The target is a molybdenum-pterin binding protein from Oleidesulfovibrio, or possibly one domain of it: METSARNTFSGTVTAVTSSAVQSEVVITTASGNQIVTTITNNSRDRLGIAVGKKATALVKAPFVMLEKAAEPSPTSARNAFAGTVTGTIADEVVTEVNGTLQDGTPVCAVITTASAKKLGVEKGAKFIFFFKAPSPILVMD

The starting binder is a 94-residue miniprotein: DDFRILNLRVRRDRRPSVVARVRRKSDGFNYILVVTREGDKDTALLMRVKKDGDQDVVFVAAARKGGRWKATEYVDKRLKRNADKLSDRVVRYL

Modelled complex:
Amino acid sequence: METSARNTFSGTVTAVTSSAVQSEVVITTASGNQIVTTITNNSRDRLGIAVGKKATALVKAPFVMLEKAAEPSPTSARNAFAGTVTGTIADEVVTEVNGTLQDGTPVCAVITTASAKKLGVEKGAKFIFFFKAPSPILVMD
Amino acid sequence: DDFRILNLRVRRDRRPSVVARVRRKSDGFNYILVVTREGDKDTALLMRVKKDGDQDVVFVAAARKGGRWKATEYVDKRLKRNADKLSDRVVRYL
Repeated sequence: METSARNTFSGTVTAVTSSAVQSEVVITTASGNQIVTTITNNSRDRLGIAVGKKATALVKAPFVMLEKAAEPSPTSARNAFAGTVTGTIADEVVTEVNGTLQDGTPVCAVITTASAKKLGVEKGAKFIFFFKAPSPILVMD
Repeated sequence: DDFRILNLRVRRDRRPSVVARVRRKSDGFNYILVVTREGDKDTALLMRVKKDGDQDVVFVAAARKGGRWKATEYVDKRLKRNADKLSDRVVRYL
């Protein structure tokens, strides 16, 4: 499956916690990263999501945020990963930030160029890459 | 003793969990063990990581607090015994 999403996290569903209308699904990748996503119970049922199933979380680059910190701050975002910037592509308005998480997983964020300057985004700089639980789209094998 | 822990990470939110990357001495493969706590129940899921990065579930078990692991899925008895021991080591990080 090819998509425009720049971030792909594949693994095994290792937890499903459901409320009356929605489910929190955790995917654990082969390197041990855990991706937390929230979906409706209807989607959970339609997609056949259960512990042990293989799944892929797709995250669009604009949904990935950057924090200039060594450790994630306590936020409502359920997904936060330390990484290092490997390169940028920028114009006057937006900056594409390419990075590598600690386990070698590529990650991509798209932020405003003003934010990139303010945060000191450049090759070699260390950031927390983070996104909210509703942001990923789940694809089943 | 068949599994050597390479690293582990602890998540301490509403559903505490530990993710351990481990190496099995007897076959040389890497595995991922995820232990999740919900209330008084702990659940262990062990996955073999293949060379292409794909994962196979090889062990599923549950335990109540202070209790022994009760496996519901496992590929063989030797793996089950060693996965029980590994799960006991890992759950202590919660």

The site lies mostly on the target's strands, taking in G11 through T17, E24, V26, T28 through Q34, V36, and V51, G52 and K54, along with R78 in a loop. The binder faces it with five strands and a loop. All structures here are models, and computation alone decides whether a mutation helps, harms or leaves binding unchanged. Each design is built from and compared with the reference, the best design so far, which begins as the starting binder. Mutated positions always belong to the binder.

What follows from I to V at position 32, in the binder's third strand? The predicted effect is neutral. Valine rests against target A30 just as isoleucine does, so the extra methyl group seems unnecessary for that contact. Binder M47 also picks up target T28, but the reference stays as it is.

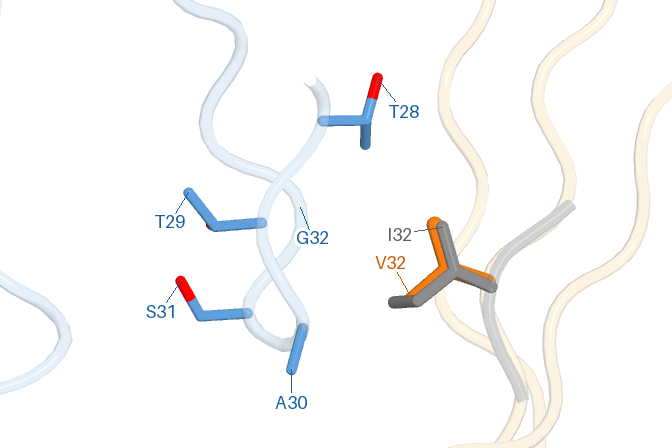
I to V at position 32 beside target A30, S31 and G32, with the old side chain gray, the new one orange and target residues blue. Throughout, dashed lines are the polar contacts of just the one model drawn; a bond that most other predictions lack is treated as absent in the text.

How does a design fare with R to K at both positions 11 and 21, in the first and second strands? It shows no real predicted change. Binder R11 sits near a like charge, target R78, whereas K11 only grazes target V36. K21 keeps the arginine's contact with target S31 and adds a hydrogen bond to its backbone. Both mutations preserve the positive charge, which may be why they matter little together.

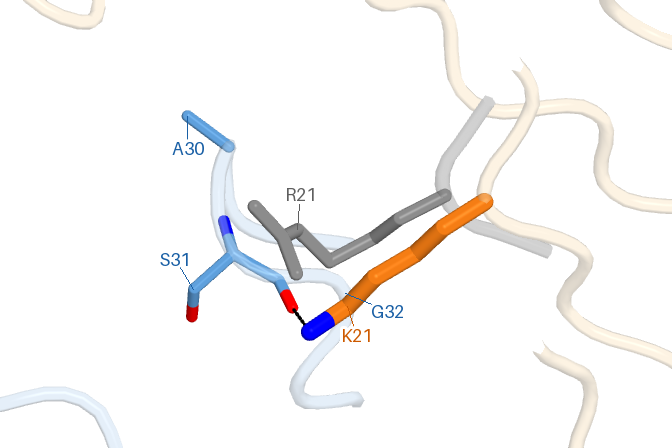
R to K at position 21, with target A30, S31 and G32.

What about D to E at position 13, in the loop between those strands? Again the predicted effect is neutral. Either acid forms a salt bridge with target R78, and two flexible partners can probably absorb the extra methylene.

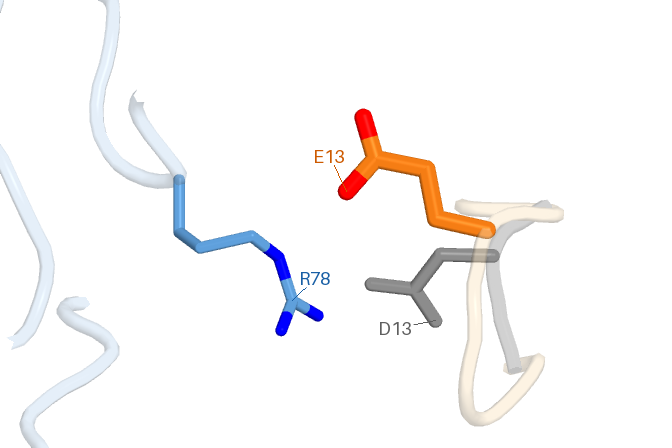
D to E at position 13, with target R78.

What does Q to N at position 55, in the fifth strand, do? The predicted effect is negative. Binder Q55 lies against target G11 and A30 and hydrogen bonds to the backbone of target T12, T28 and T29, as well as to the T12 side chain. Asparagine keeps the A30 contact and makes a backbone hydrogen bond to target K54, but loses the rest. It carries the same amide on a shorter stem, so reach appears to matter. Binder R21 and I32 also lose their contacts with the target.

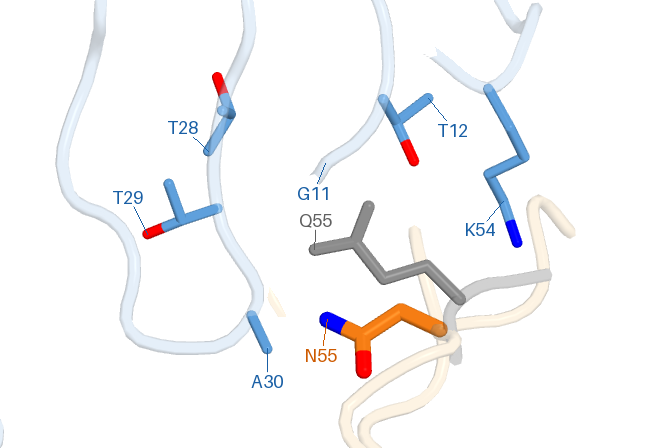
Q to N at position 55, with target G11, T12, T28, T29, A30 and K54.

How does R to P at position 11 compare? Predicted binding is about the same. Proline removes the positive charge near target R78 and just brushes target Q34, while the salt bridge from binder D13 to target R78 disappears. Relief of repulsion may offset that loss, or both may be minor.

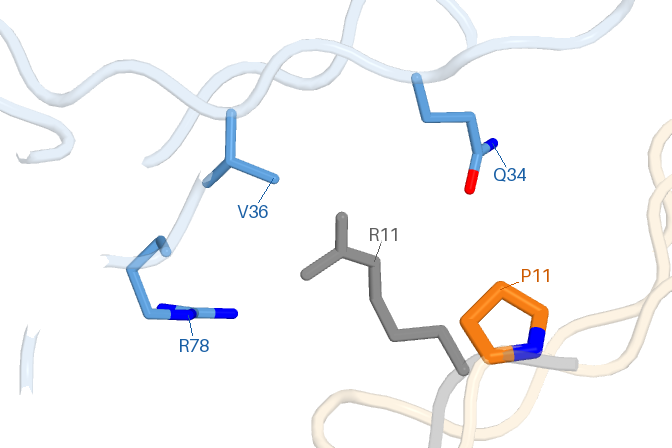
R to P at position 11, with target Q34, V36 and R78.

What comes of V to I at position 19, in the second strand? This mutation has a negative predicted effect. Both side chains sit against target G32 and Q34, and the only contact lost is between binder R21 and target S31. Perhaps the added methyl nudges the surfaces apart, though the contacts alone hardly explain the result.

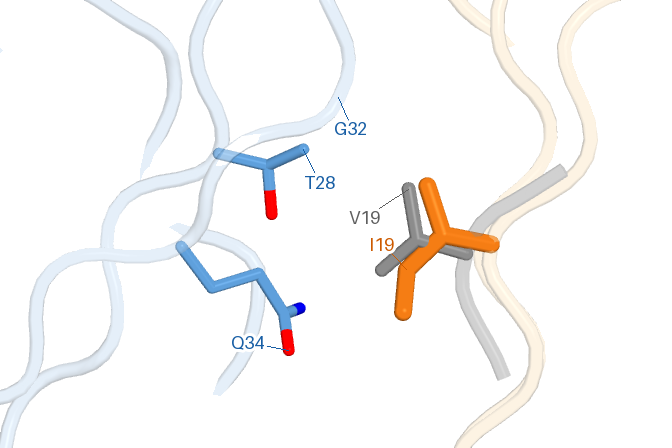
V to I at position 19, with target T28, G32 and Q34.

What if I to F at position 32 is combined with E to H at position 38, both in the third strand? The predicted effect is strongly negative. Phenylalanine spreads from target A30 onto S31 and G32, and histidine leans on target T17, which glutamate only skims. Meanwhile binder R21, M47 and Q55 lose touch with target S31, T14 and G11, respectively. The larger side chains may be displacing their neighbours, but neither can be blamed alone.

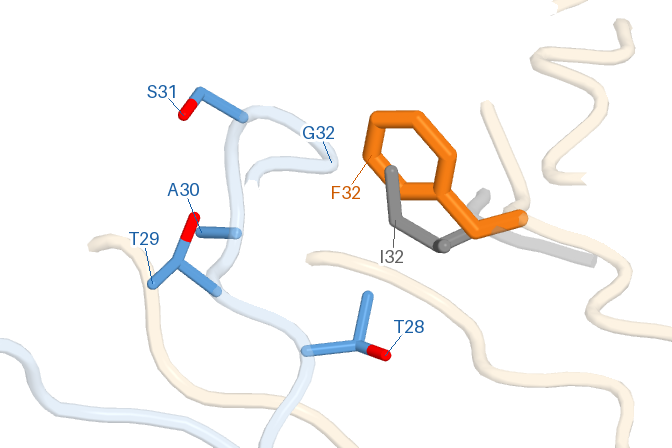
I to F at position 32, with target T28 through G32.

How does R to Y at position 14, in the binder's loop, turn out? It is neutral in prediction. Arginine has no persistent target contact here, while the tyrosine ring settles against target E24 and R78. Binder D13 loses its salt bridge to target R78, so the design may simply trade one interaction for another.

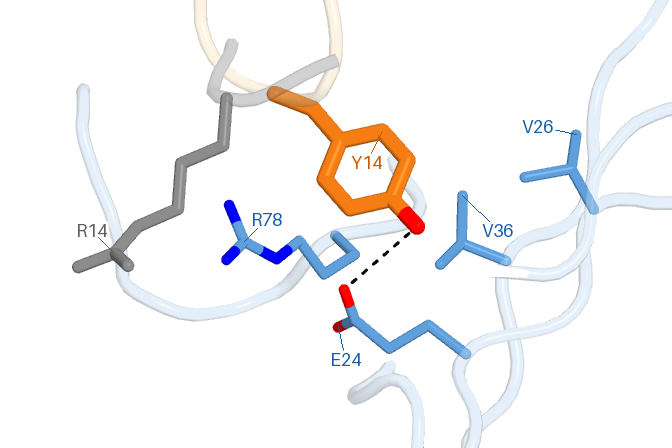
R to Y at position 14, with target E24, V26, V36 and R78.

What happens with R to P at position 15, in the same loop, together with I to V at position 32? The predicted effect is positive, and this design becomes the reference, carrying both mutations forward. P15 keeps the contact with target A15 but gives up the arginine's hydrogen bond to target T17 and salt bridge with target E24. V32 still meets target A30. Binder R14 gains a backbone hydrogen bond to target R78, and binder E38 now bonds to target T17. Since V32 alone is neutral, proline is the likelier cause, although it is not tested separately. Its ring restricts the backbone and may hold the loop in a useful shape.

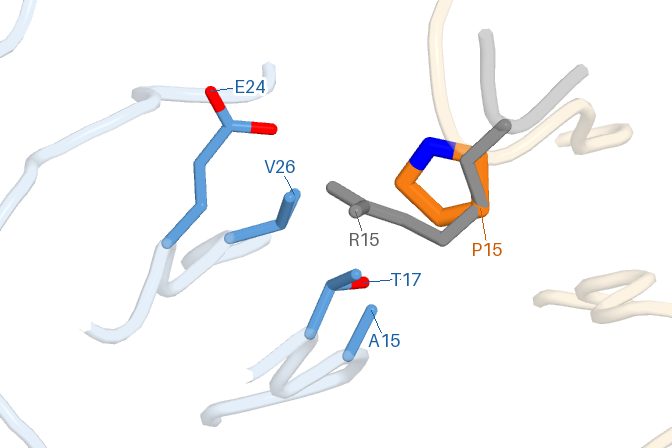
R to P at position 15, with target A15, T17, E24 and V26.

Where does V to K at position 19, paired with Q to T at position 55, lead? To a strongly negative predicted effect. The model can no longer place the binder with confidence, so the new contacts are unknown. Lysine brings a long, charged chain to where valine meets target G32 and Q34, and threonine is probably too short for the glutamine's hydrogen bonds. Either or both could be responsible.

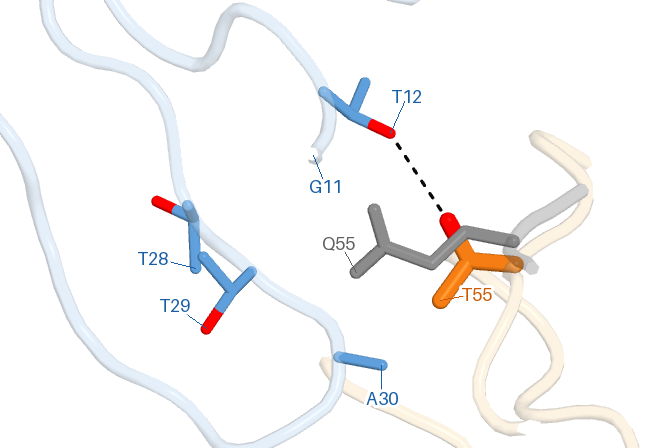
Q to T at position 55, with target G11, T12, T28, T29 and A30.

What is the result of V to I at position 34, in the third strand? The predicted effect is sharply negative, and no reliable binding arrangement emerges. In the reference, binder V34 nestles against target T14 and T28. That a single added methyl does so much suggests a close fit between these threonines, with little spare room.

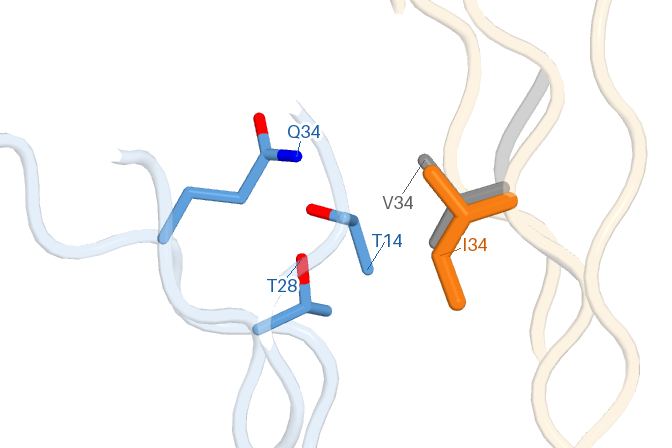
V to I at position 34, with target T14, T28 and Q34.

How about E to Q at position 38? Here the predicted effect is positive, and Q38 joins the reference. Glutamine retains the hydrogen bond to target T17 and adds one to the backbone of target V16. An amide can donate hydrogen bonds as well as accept them, which a charged carboxylate cannot, and this plausibly accounts for the gain.

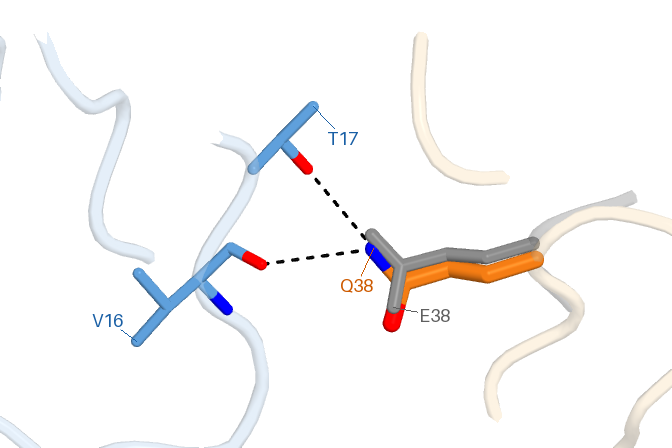
E to Q at position 38, with target V16 and T17.

What does R to K at position 78, in the binder's helix, change? Essentially nothing in the prediction. Neither side chain makes lasting contact with the target, and the charge is conserved.

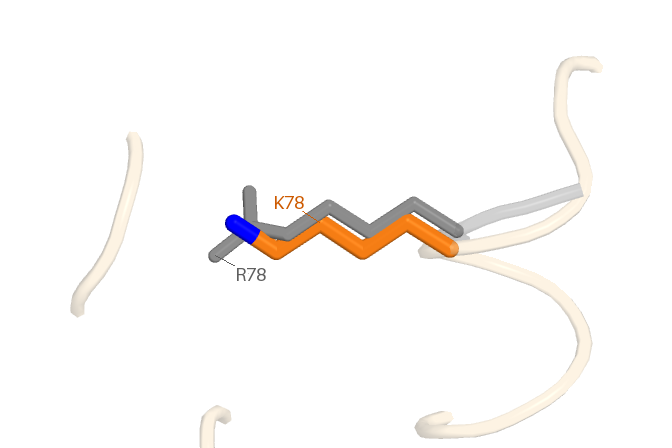
R to K at binder position 78, with no target residue near enough to draw.

How do R to I at position 11 and Q to H at position 55 perform together? Their predicted effect is negative. Isoleucine touches target Q34 but cannot make the hydrogen bond that R11 now forms with it. Histidine bonds to target G11 and T12, yet misses the glutamine's bonds to the backbone of target T12 and T28 and its contact with target A30. Binder D13 and R14 also let go of target R78, and binder R9 of target N33. The earlier tolerance at position 11 casts suspicion on histidine, without isolating it.

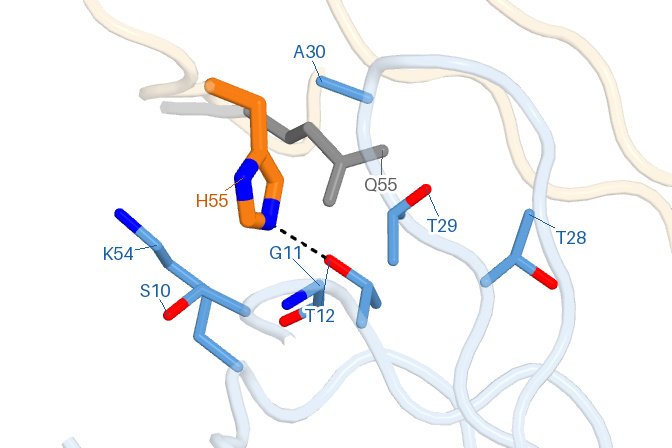
Q to H at position 55, with target G11, T12, T28, A30 and K54.

And R to L at position 11 with V to A at position 19? The predicted effect is large and negative. Leucine replaces the hydrogen bond to target Q34 with a nonpolar contact, and alanine still touches target G32 and Q34. Such modest differences do not explain the size of the loss. Alanine may underfill the space that valine occupies, but the mutations cannot be separated here.

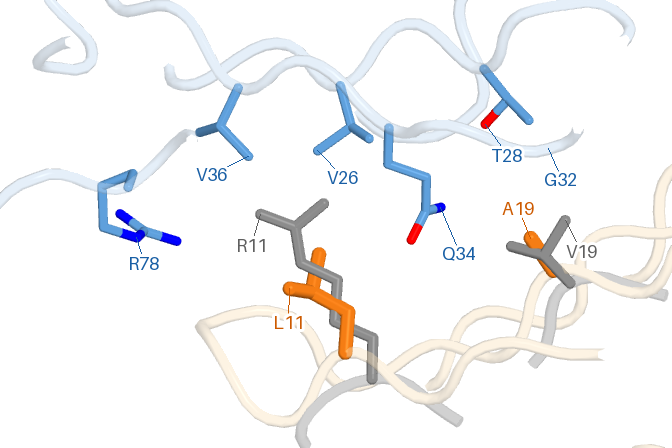
V to A at position 19 and R to L at position 11, with target T28, G32, Q34, V36 and R78.

What does V to R at position 60, in the fifth strand, bring? A positive predicted effect, making this design the new reference. Valine has no sustained target contact, whereas arginine hydrogen bonds to the backbone of target V51. Its length probably lets it reach a backbone carbonyl, extending the interface without disturbing existing contacts.

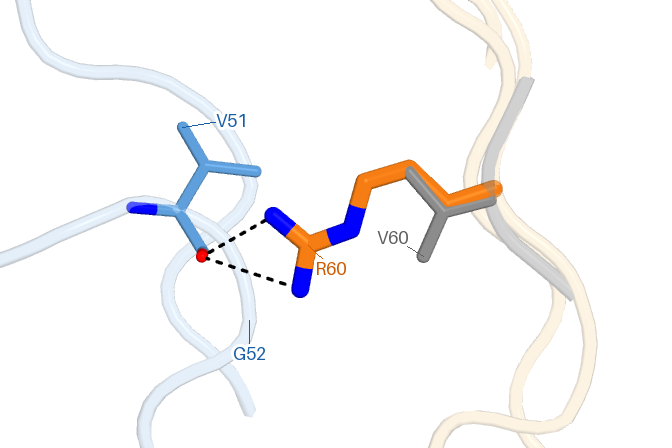
V to R at position 60, with target V51 and G52.

What is the outcome of R to H at position 14? The predicted effect is neutral, so R14 stays. In this reference, arginine forms a salt bridge with target E24 but also lies near the like charge of target R78. Histidine sheds both, touches target T17 and keeps the backbone hydrogen bond to target R78. The lost attraction and repulsion may roughly cancel.

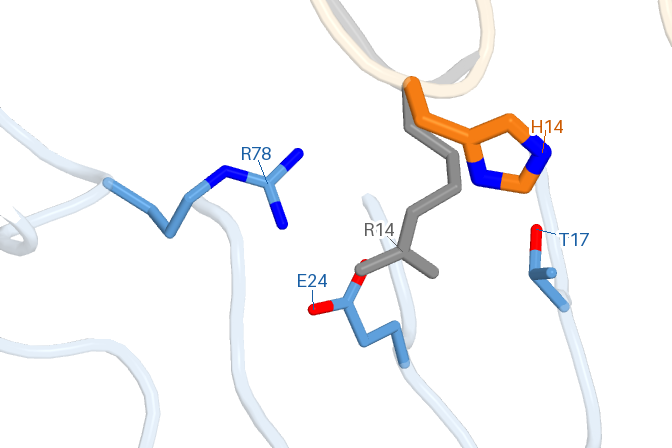
R to H at position 14, with target T17, E24 and R78.

How does the design respond to D to W at position 54, in the fifth strand? Predicted binding holds about level. Tryptophan exchanges a salt bridge with target K54 for contact with target S10 and K54, while binder L45 and Q55 lose some interactions. The broad ring may compensate for those losses, but the reference keeps aspartate.

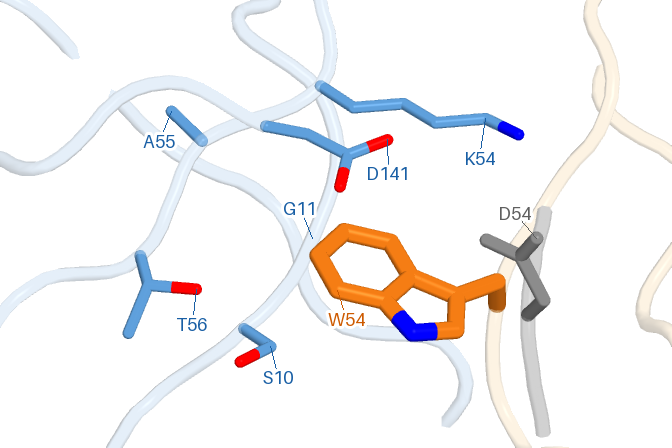
D to W at position 54, with target S10, G11, K54, A55 and T56.

What follows from V to Y at position 34? The predicted effect is strongly negative. Tyrosine contacts target T14 and A15 instead of T14 and T28, and binder Q38 loses its hydrogen bonds to target V16 and T17. As with isoleucine, the likely trouble is too much bulk for the space that valine fills.

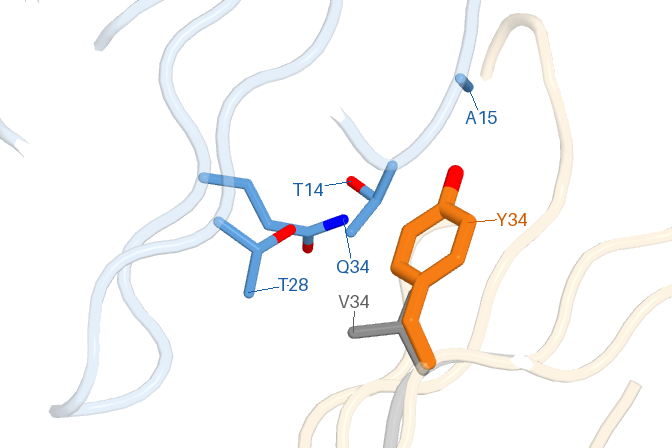
V to Y at position 34, with target T14, A15, T28 and Q34.

The best design overall combines R to P at position 15, I to V at position 32, E to Q at position 38 and V to R at position 60. Its interface is modelled with confidence, and its predicted improvement over the start is large.

Its sequence is: DDFRILNLRVRRDRPPSVVARVRRKSDGFNYVLVVTRQGDKDTALLMRVKKDGDQDVVFRAAARKGGRWKATEYVDKRLKRNADKLSDRVVRYL

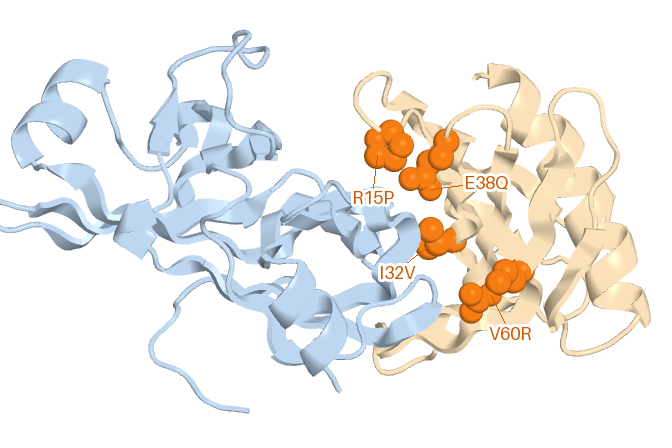
The final complex, with the target pale blue, the binder pale orange and side chains that differ from the start as orange spheres.

For this target, the predictions favor compact, nonpolar side chains across the binder's strands: V34 against target T14 and T28, V19 against target G32 and Q34, and valine or isoleucine at position 32 against target A30. Binder L45, M47, V49 and V57 extend that surface, though none is tested by mutation. Around it, they favor polar side chains that reach the target's backbone: Q55 to T12, T28 and T29, Q38 to V16, and R60 to V51. Proline appears to suit the loop at position 15.

Binder positions 11, 13, 14, 21 and 54 accept some substitution without predicted gain. The changes to avoid are extra bulk at position 34 or 19 and a shorter amide at position 55. Every design that replaces V19, V34 or Q55 has a negative predicted effect, although several also carry a second mutation.